Substitutions in a minibinder against a winged helix DNA-binding domain-containing protein

The target is a winged helix DNA-binding domain-containing protein from Micrococcales.

Target sequence: MNDDGFDPVIHPLARLRICALLDPVHHEAFATVRGLLGFTDSTLSKHIRVLIDAGYLEPTNAGRSGRRPVTLAMTRAGRESFHRHIEALNQLAGTPKETNP

Starting binder sequence: SEDEYELTALQFQAILLDIIRRLARFIAELEEGDDDDDEEDERNASEIRRLKRILKKLQRMLERIERRKRRRR

The two are predicted to dock like this:
């Protein structure tokens, strides 16, 4: 539940890192995300599961060779929530400053 | 918890920098290629272009955050 733009699903650093990497892409291979971010397979799978359950990621492995998500993509809802969360973080980091009116 | 939010906000820039560094290293390894992999240069070139596009988008996100902070003089 996002009240003030912050999303508790995205707030943990591990999931924030995942969203930051996935934001500029249409989709990305699970192995690539794991390797770039330095997760173990089990750790990444756990965080991906949480993001999928929240409706923020979708796997694009539509029943192929029985593999878990081959590629990962943020849904529109996930991208919107991530951007809202980042905007809220940026406002917090930039405020309060003496240069604000 | 307010300290956690403030720390995470400061760490987001560091998170972007870390991802950018890791991606840049990965791209550099692809660009070096092995002796046997030079013949697959066309395939690697396409992947390198894709990864560089991602890198630029991450860099733009970071620049936007940094420009906002600098404008507040």
């Amino acid at each position: 539940m996002n009240d003030d733009g912050f999303d508790p699903v995205i707030h943990p650093l591990a999931r924030l890192r995942i969203c930051a990497l996935l934001d500029p892409v249409h989709h990305e291979a699970f192995a690539t995300v794991r390797g770039l971010l330095g997760f173990t397979d089990s750790t990444l799978s756990k965080h991906i599961r949480v993001l999928i359950d929240a409706g923020y990621l979708e796997p694009t492995n539509a029943g192929r060779s029985g593999r878990r998500p081959v590629t990962l993509a943020m849904t529109r809802a996930g991208r919107e929530s991530f951007h809202r969360h980042i905007e809220a973080l940026n406002q917090l980091a930039g405020t309060p400053k003496e240069t604000n009116p | 918890s307010e300290d956690e939010y403030e720390l995470t906000a400061l760490q987001f820039q560091a998170i972007l920098l870390d991802i950018i560094r890791r991606l840049a290293r990965f791209i550099a390894e692809l660009e070096e290629g092995d002796d046997d992999d030079d013949e697959e240069d066309e395939r690697n070139a396409s992947e390198i272009r894709r990864l560089k596009r991602i890198l630029k988008k991450l860099q733009r996100m970071l620049e936007r955050i940094e420009r906002r902070k600098r404008r507040r003089r």

All structures and outcomes described here are computed predictions, and none comes from an experiment.

Design 1 makes the substitutions I15Y, F26L, I65V and R73G in the starting binder, the first parent. The binder's I15, in helix 1, packs against target L13, L16 and R17, while its F26, I65 and R73 only graze target L36, N90 and T99, respectively. Together the substitutions are predicted to weaken binding greatly. No reliable pose emerges. Tyrosine may be too bulky for the site that isoleucine fills, but its effect cannot be separated from the others.

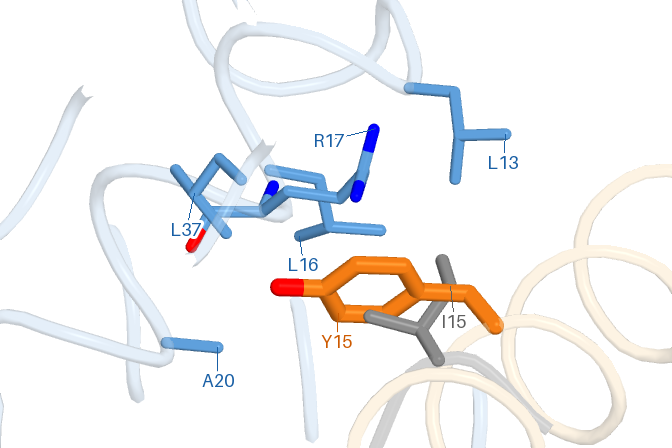
Binder substitution I15Y, with the old side chain in gray, the new one in orange, and target L13, L16, R17, A20 and L37 in blue. Dashes in these pictures mark polar contacts in a single prediction; the text counts only contacts that most of the models share.

Design 2 introduces E4Y, A9V, F26R and R68N. In the parent, A9 of helix 1 rests on target L89, and the other three make glancing contacts: E4 with target H11, F26 with target L36, and R68 with target N90 and Q91. The modelled interface improves markedly, and this design becomes the parent. V9 reaches target A93 as well as L89, R26 packs against target L36, and binder K69 settles on target A93. Y4 and N68 touch the target only lightly, and binder Y5 leaves target H11. Fuller nonpolar packing around target A93 and L36 is a plausible reason, although no single substitution can be credited.

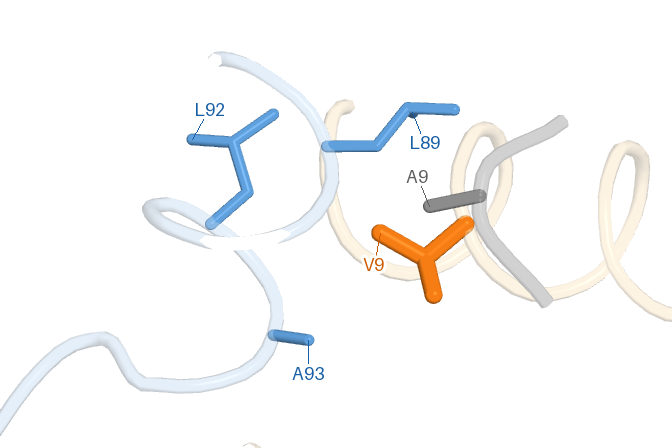
Binder substitution A9V with target L89, L92 and A93.

Design 3 carries I65L in helix 2, where the isoleucine brushes target N90 and A93. The prediction is essentially unchanged, and the parent is kept. Leucine packs against target L89 and N90, but this closer contact brings no clear gain, suggesting that either aliphatic shape suits the position.

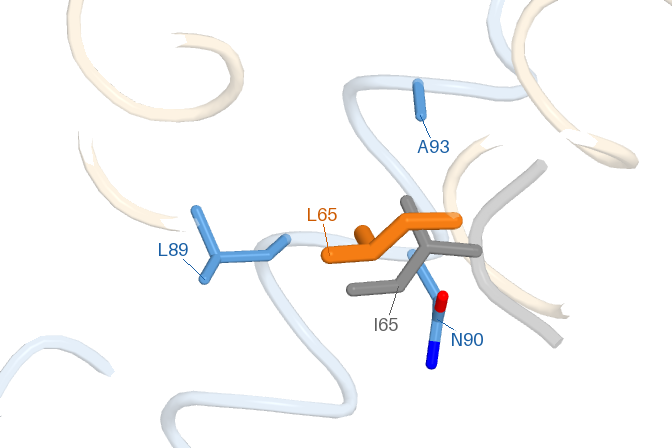
Binder substitution I65L with target L89, N90 and A93.

Design 4 has M61V, replacing a helix 2 methionine that lies against target F82. The substitution is expected to reduce affinity sharply. Valine makes no lasting contact with the target, and binder L58 loses its packing on target P24, although binder Q11 now meets target L13. A short, branched side chain probably cannot reach the aromatic ring as flexible methionine does.

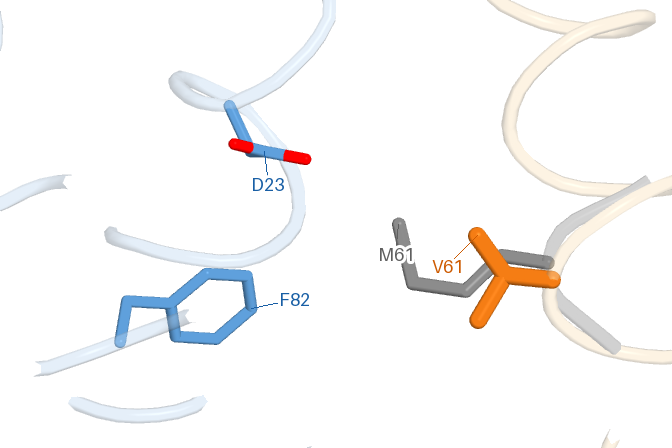
Binder substitution M61V with target D23 and F82.

Design 5 puts serine in place of the same methionine on target F82 (M61S). It comes out behind the parent in the prediction. Serine also fails to hold a contact with the target, consistent with a need for length and nonpolar surface here. The penalty is milder than for valine, so hydrophobicity alone does not appear to determine the result.

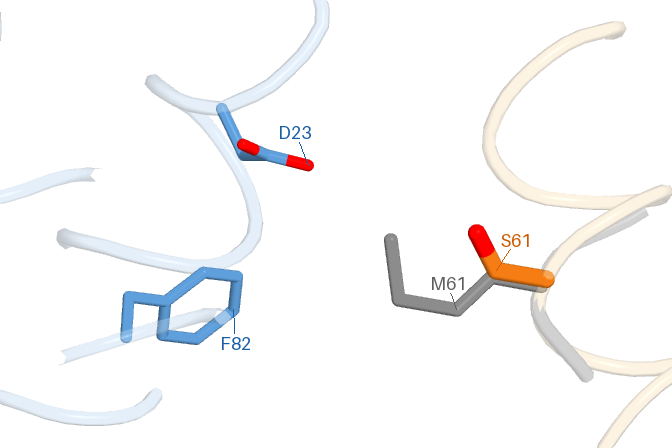
Binder substitution M61S with target D23 and F82.

Design 6 combines Y5N, F12A, R22K and R73Q. Binder Y5 hydrogen-bonds to target D4 and packs on target F6 and L92, and binder F12 sits among target L16, F82, I86 and L89. Binder R22 lies near the like charge of target R17, hydrogen-bonds to the backbone of target L36 and packs on target L37, whereas R73 has no persistent contact. This design is far inferior by the score and cannot be placed on the target with confidence. Removing the F12 ring from its hydrophobic surroundings is a likely contributor, though it is not isolated here.

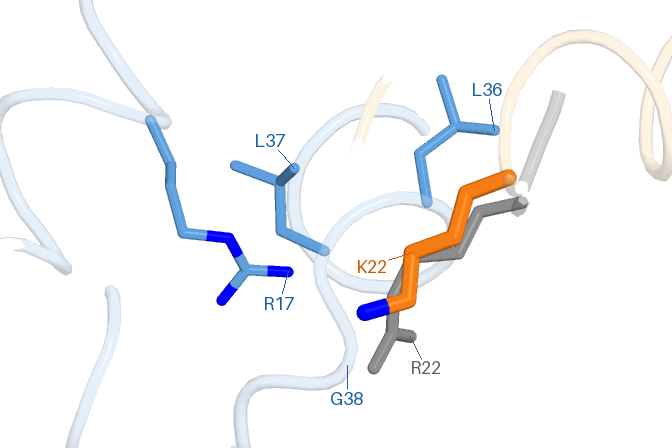
Binder substitution R22K with target R17, L36, L37 and G38.

Design 7 contains V9K, I15F, I19M and N68F. The parent's V9 packs on target L89 and A93, its I15 on target L13, L16 and R17, and its I19 on target R17 and L37; its N68 skims target N90, A93 and G94. The set is predicted to weaken binding. The pose shifts, with F15 now on target R17, L21 and L37 and M19 on target L21 and L36. K9 packs on target L89 and hydrogen-bonds to its backbone, while F68 only grazes target G94. Binder Y4 and Y5 gain target H11 and binder Q11 gains target L13, but binder T8 and F12 lose target L89, and the salt bridge from binder D18 to target R17 breaks. The larger side chains may push helix 1 out of its earlier fit.

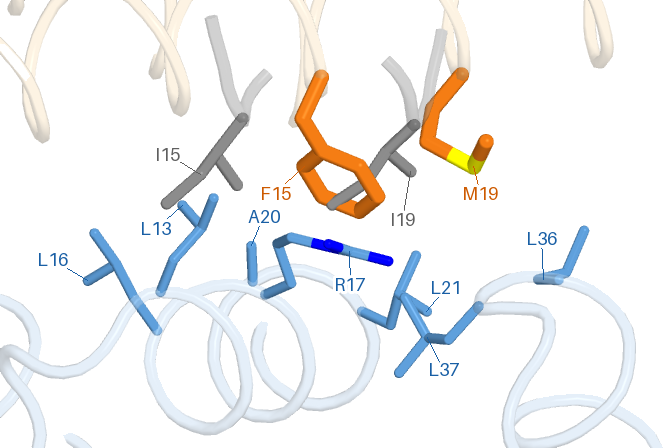
Binder substitutions I15F and I19M with target L13, L16, R17, A20, L21, L36 and L37.

Design 8 makes R22K alone, replacing the helix 1 arginine that bonds to the backbone of target L36 and leans on target L37. The modelled interface deteriorates. Lysine packs on target L36 and stays near the positive charge of target R17, but lacks the hydrogen bond. Packing is also lost between binder I15 and target L13, binder R26 and target L36, and binder L58 and target P24. Since the charge is conserved, the reach and hydrogen bonding of the guanidinium group seem to be what matter.

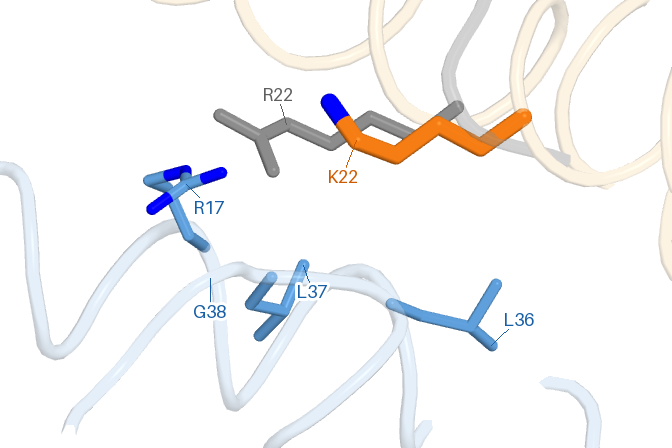
Binder substitution R22K with target R17, L36, L37 and G38.

Design 9 introduces E2L in the N-terminal loop, where the glutamate has no stable contact with the target. It is about level with the parent by the score and is not carried forward. Leucine just reaches target L92, binder R72 gains packing on target T95, and binder K57 loses its hydrogen bond to the backbone of target P24. The position is probably too peripheral to contribute much.

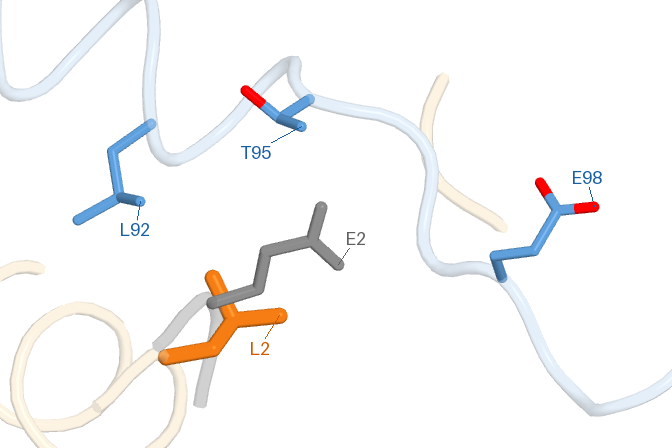
Binder substitution E2L with target L92, T95 and E98.

Design 10 carries F12K, at the helix 1 phenylalanine surrounded by target L16, F82, I86 and L89. Affinity is expected to fall steeply, and no dependable pose is found. This single substitution shows how heavily the prediction relies on position 12. Lysine probably fails both because it lacks the broad face of the ring and because burying its charge among nonpolar residues is costly.

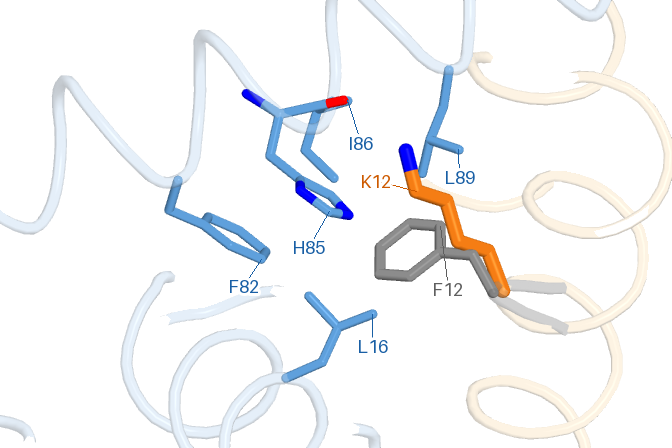
Binder substitution F12K, laid onto the parent's pose, with target L16, F82, H85, I86 and L89.

Design 11 has R64I in helix 2, where the arginine lightly touches target E87 and N90. It comes out far behind in the prediction. Isoleucine keeps only a faint contact with target N90, and binder Q11 gains packing on target L13. These small changes do not explain so large an effect, although losing a positive charge near target E87 may play a part.

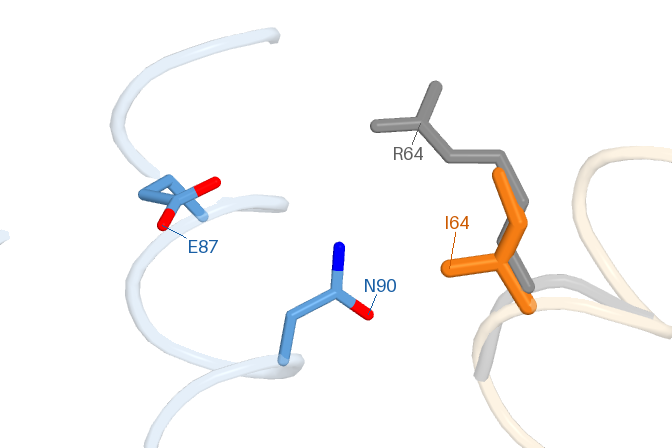
Binder substitution R64I with target E87 and N90.

Design 12 combines Y5A, R50N, L58Y and R73G. The parent's Y5 contacts target D4, F6 and L92, and its R73 makes no regular contact. In helix 2, binder R50 forms a salt bridge with target E28 and binder L58 packs on target P24. The combination is predicted to weaken binding severely and yields no trustworthy pose. Asparagine cannot form the salt bridge, and tyrosine may crowd the target's P24 loop, but the share of each substitution is unknown.

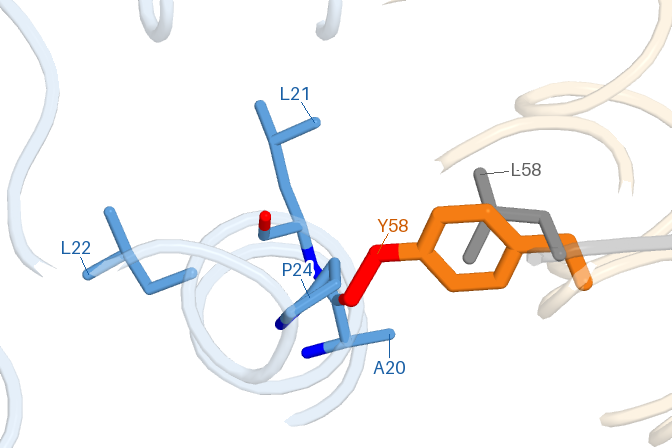
Binder substitution L58Y with target A20, L21, L22 and P24.

Design 13 brings together Y5N, F12A, D34V and R49G. Binder Y5 again starts on target D4, F6 and L92, and F12 on target L16, F82, I86 and L89, while neither D34 nor R49 engages the target steadily. The modelled interface deteriorates drastically, leaving the pose uncertain. The resemblance to designs 6 and 10 points to loss of the F12 ring, though glycine at position 49 could also destabilize helix 2.

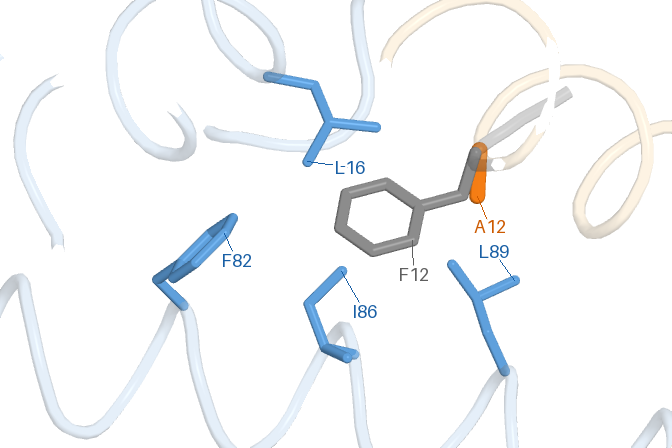
Binder substitution F12A with target L16, F82, I86 and L89.

Design 14 makes I15V, D18W, K57E and N68T. Binder I15 packs on target L13, L16 and R17, and binder D18 pairs with that same arginine. Binder K57 packs on target P24 and hydrogen-bonds to its backbone, and N68 lies loosely by target N90, A93 and G94. The result is much inferior by the score, with no well-defined pose. Less packing at position 15, a lost salt bridge at 18 and a reversed charge at 57 could each contribute.

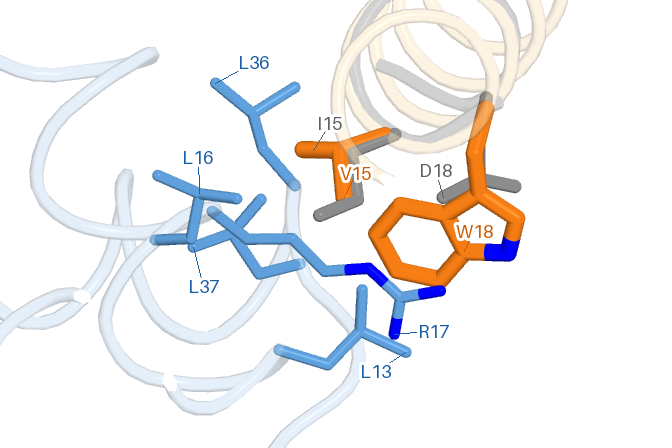
Binder substitutions I15V and D18W with target L13, L16, R17, L36 and L37.

Design 15 introduces D18P, at the helix 1 aspartate that forms a salt bridge with target R17. This is expected to reduce affinity greatly, and the binder has no convincing placement. Proline removes the negative charge and, lacking a backbone amide hydrogen, is also likely to disrupt the helix. The outcome therefore does not reveal the value of the salt bridge alone.

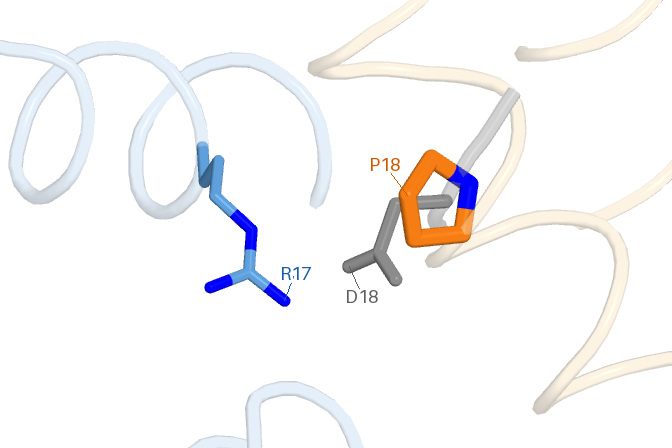
Binder substitution D18P with target R17.

Design 16 carries Y5D in the N-terminal loop, replacing the tyrosine that hydrogen-bonds to target D4 and packs on target F6 and L92. The substitution is predicted to strengthen binding, and this design becomes the parent. Aspartate only brushes target L92, but the neighboring binder Y4 now packs on target F6 and H11, and binder R72 on target T95. Binder T8 and V9 lose target L89, and binder K57 loses its hydrogen bond to target P24. The smaller residue may leave room for Y4 to take over the aromatic contact, and an aspartate just before helix 1 may also stabilize its first turn.

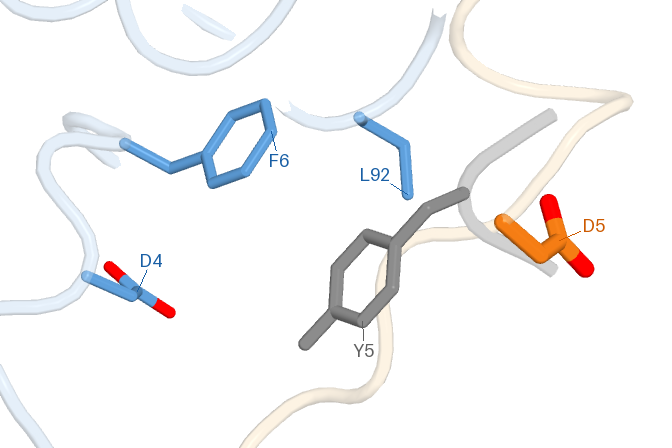
Binder substitution Y5D with target D4, F6 and L92.

Design 17 adds E2D, I15F, R22L and L23V to the new parent. There, binder E2 grazes target H11 and I15 packs on target L13, L16 and R17. Binder R22 bonds to the backbone of target L36 and packs on target L37, while binder L23 packs on target L36. The design falls far behind in the prediction, and no reliable pose remains. Leucine cannot supply the arginine's hydrogen bond, valine shortens the reach toward target L36, and phenylalanine at 15 also accompanied the shifted pose of design 7, so several causes are possible.

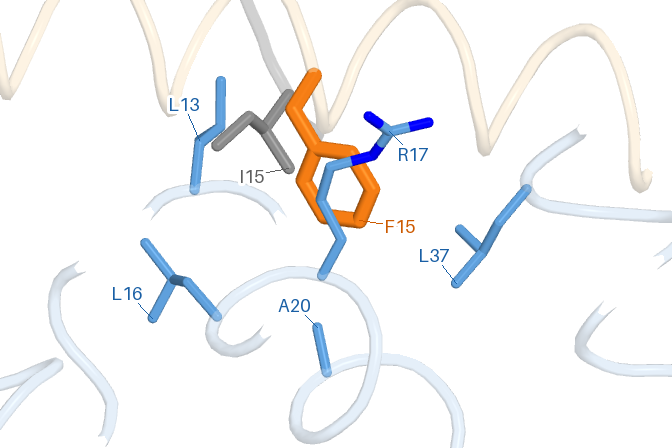
Binder substitution I15F with target L13, L16, R17, A20 and L37.

Design 18 combines Y4E, E6L, R22K and N68L. The parent's Y4 packs on target D4, F6 and H11, and its E6 forms a salt bridge with target K97. Its R22 holds target L36 and L37, and its N68 hydrogen-bonds to target N90 and packs on target A93. These substitutions are expected to reduce affinity substantially, and the pose cannot be assigned with confidence. R22K was already unfavorable alone, and the others probably add to the cost by removing an aromatic contact, a salt bridge and a hydrogen bond.

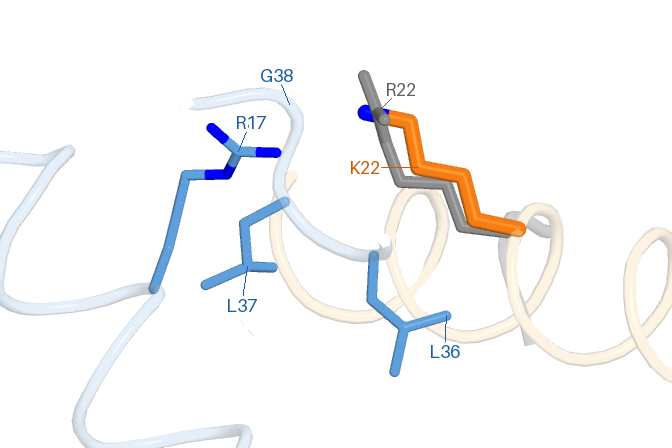
Binder substitution R22K with target R17, L36, L37 and G38.

The best design overall is design 16, which carries E4Y, Y5D, A9V, F26R and R68N. It is far superior to the starting binder by the score, and its interface is predicted with confidence.

Final binder sequence: SEDYDELTVLQFQAILLDIIRRLARRIAELEEGDDDDDEEDERNASEIRRLKRILKKLQRMLERIERNKRRRR

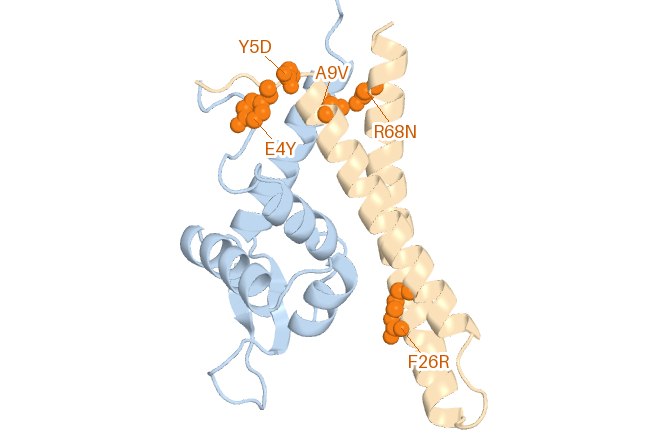
The whole final complex, with the target in pale blue, the binder in pale orange and the side chains that differ from the start as orange spheres.

For this target, the predictions favor a two-helix binder with closely fitted nonpolar side chains at the center of the interface. Single substitutions give the clearest support to phenylalanine at binder position 12, against target L16, I86 and L89, and to methionine at 61, against target F82 and I86. They also favor arginine at 22, bonded to the backbone of target L36, and arginine at 64, which in the final model forms a salt bridge with target E87.

Other preferences rest on combined substitutions or on contacts alone. The favored design has aliphatic residues at binder positions 9, 15, 19, 23, 54 and 58, covering target L92 and A93, L13 and L16, L37, L36, P24 and V25, and A20, respectively. Around them, binder E6, D18 and R50 pair with target K97, R17 and E28, binder R26 packs on target L36, and binder N68 hydrogen-bonds to target N90. At the binder's N-terminus, the predictions prefer aspartate at 5 beside a tyrosine at 4 that covers target F6 and H11, while leucine at 2 or 65 makes little difference.

The predictions disfavor lysine at binder position 12 or 22, short side chains at 61, isoleucine at 64 and proline within helix 1 at 18. Less certainly, because they appear only alongside other substitutions, they also disfavor alanine at 12 and aromatic residues at 15 or 58.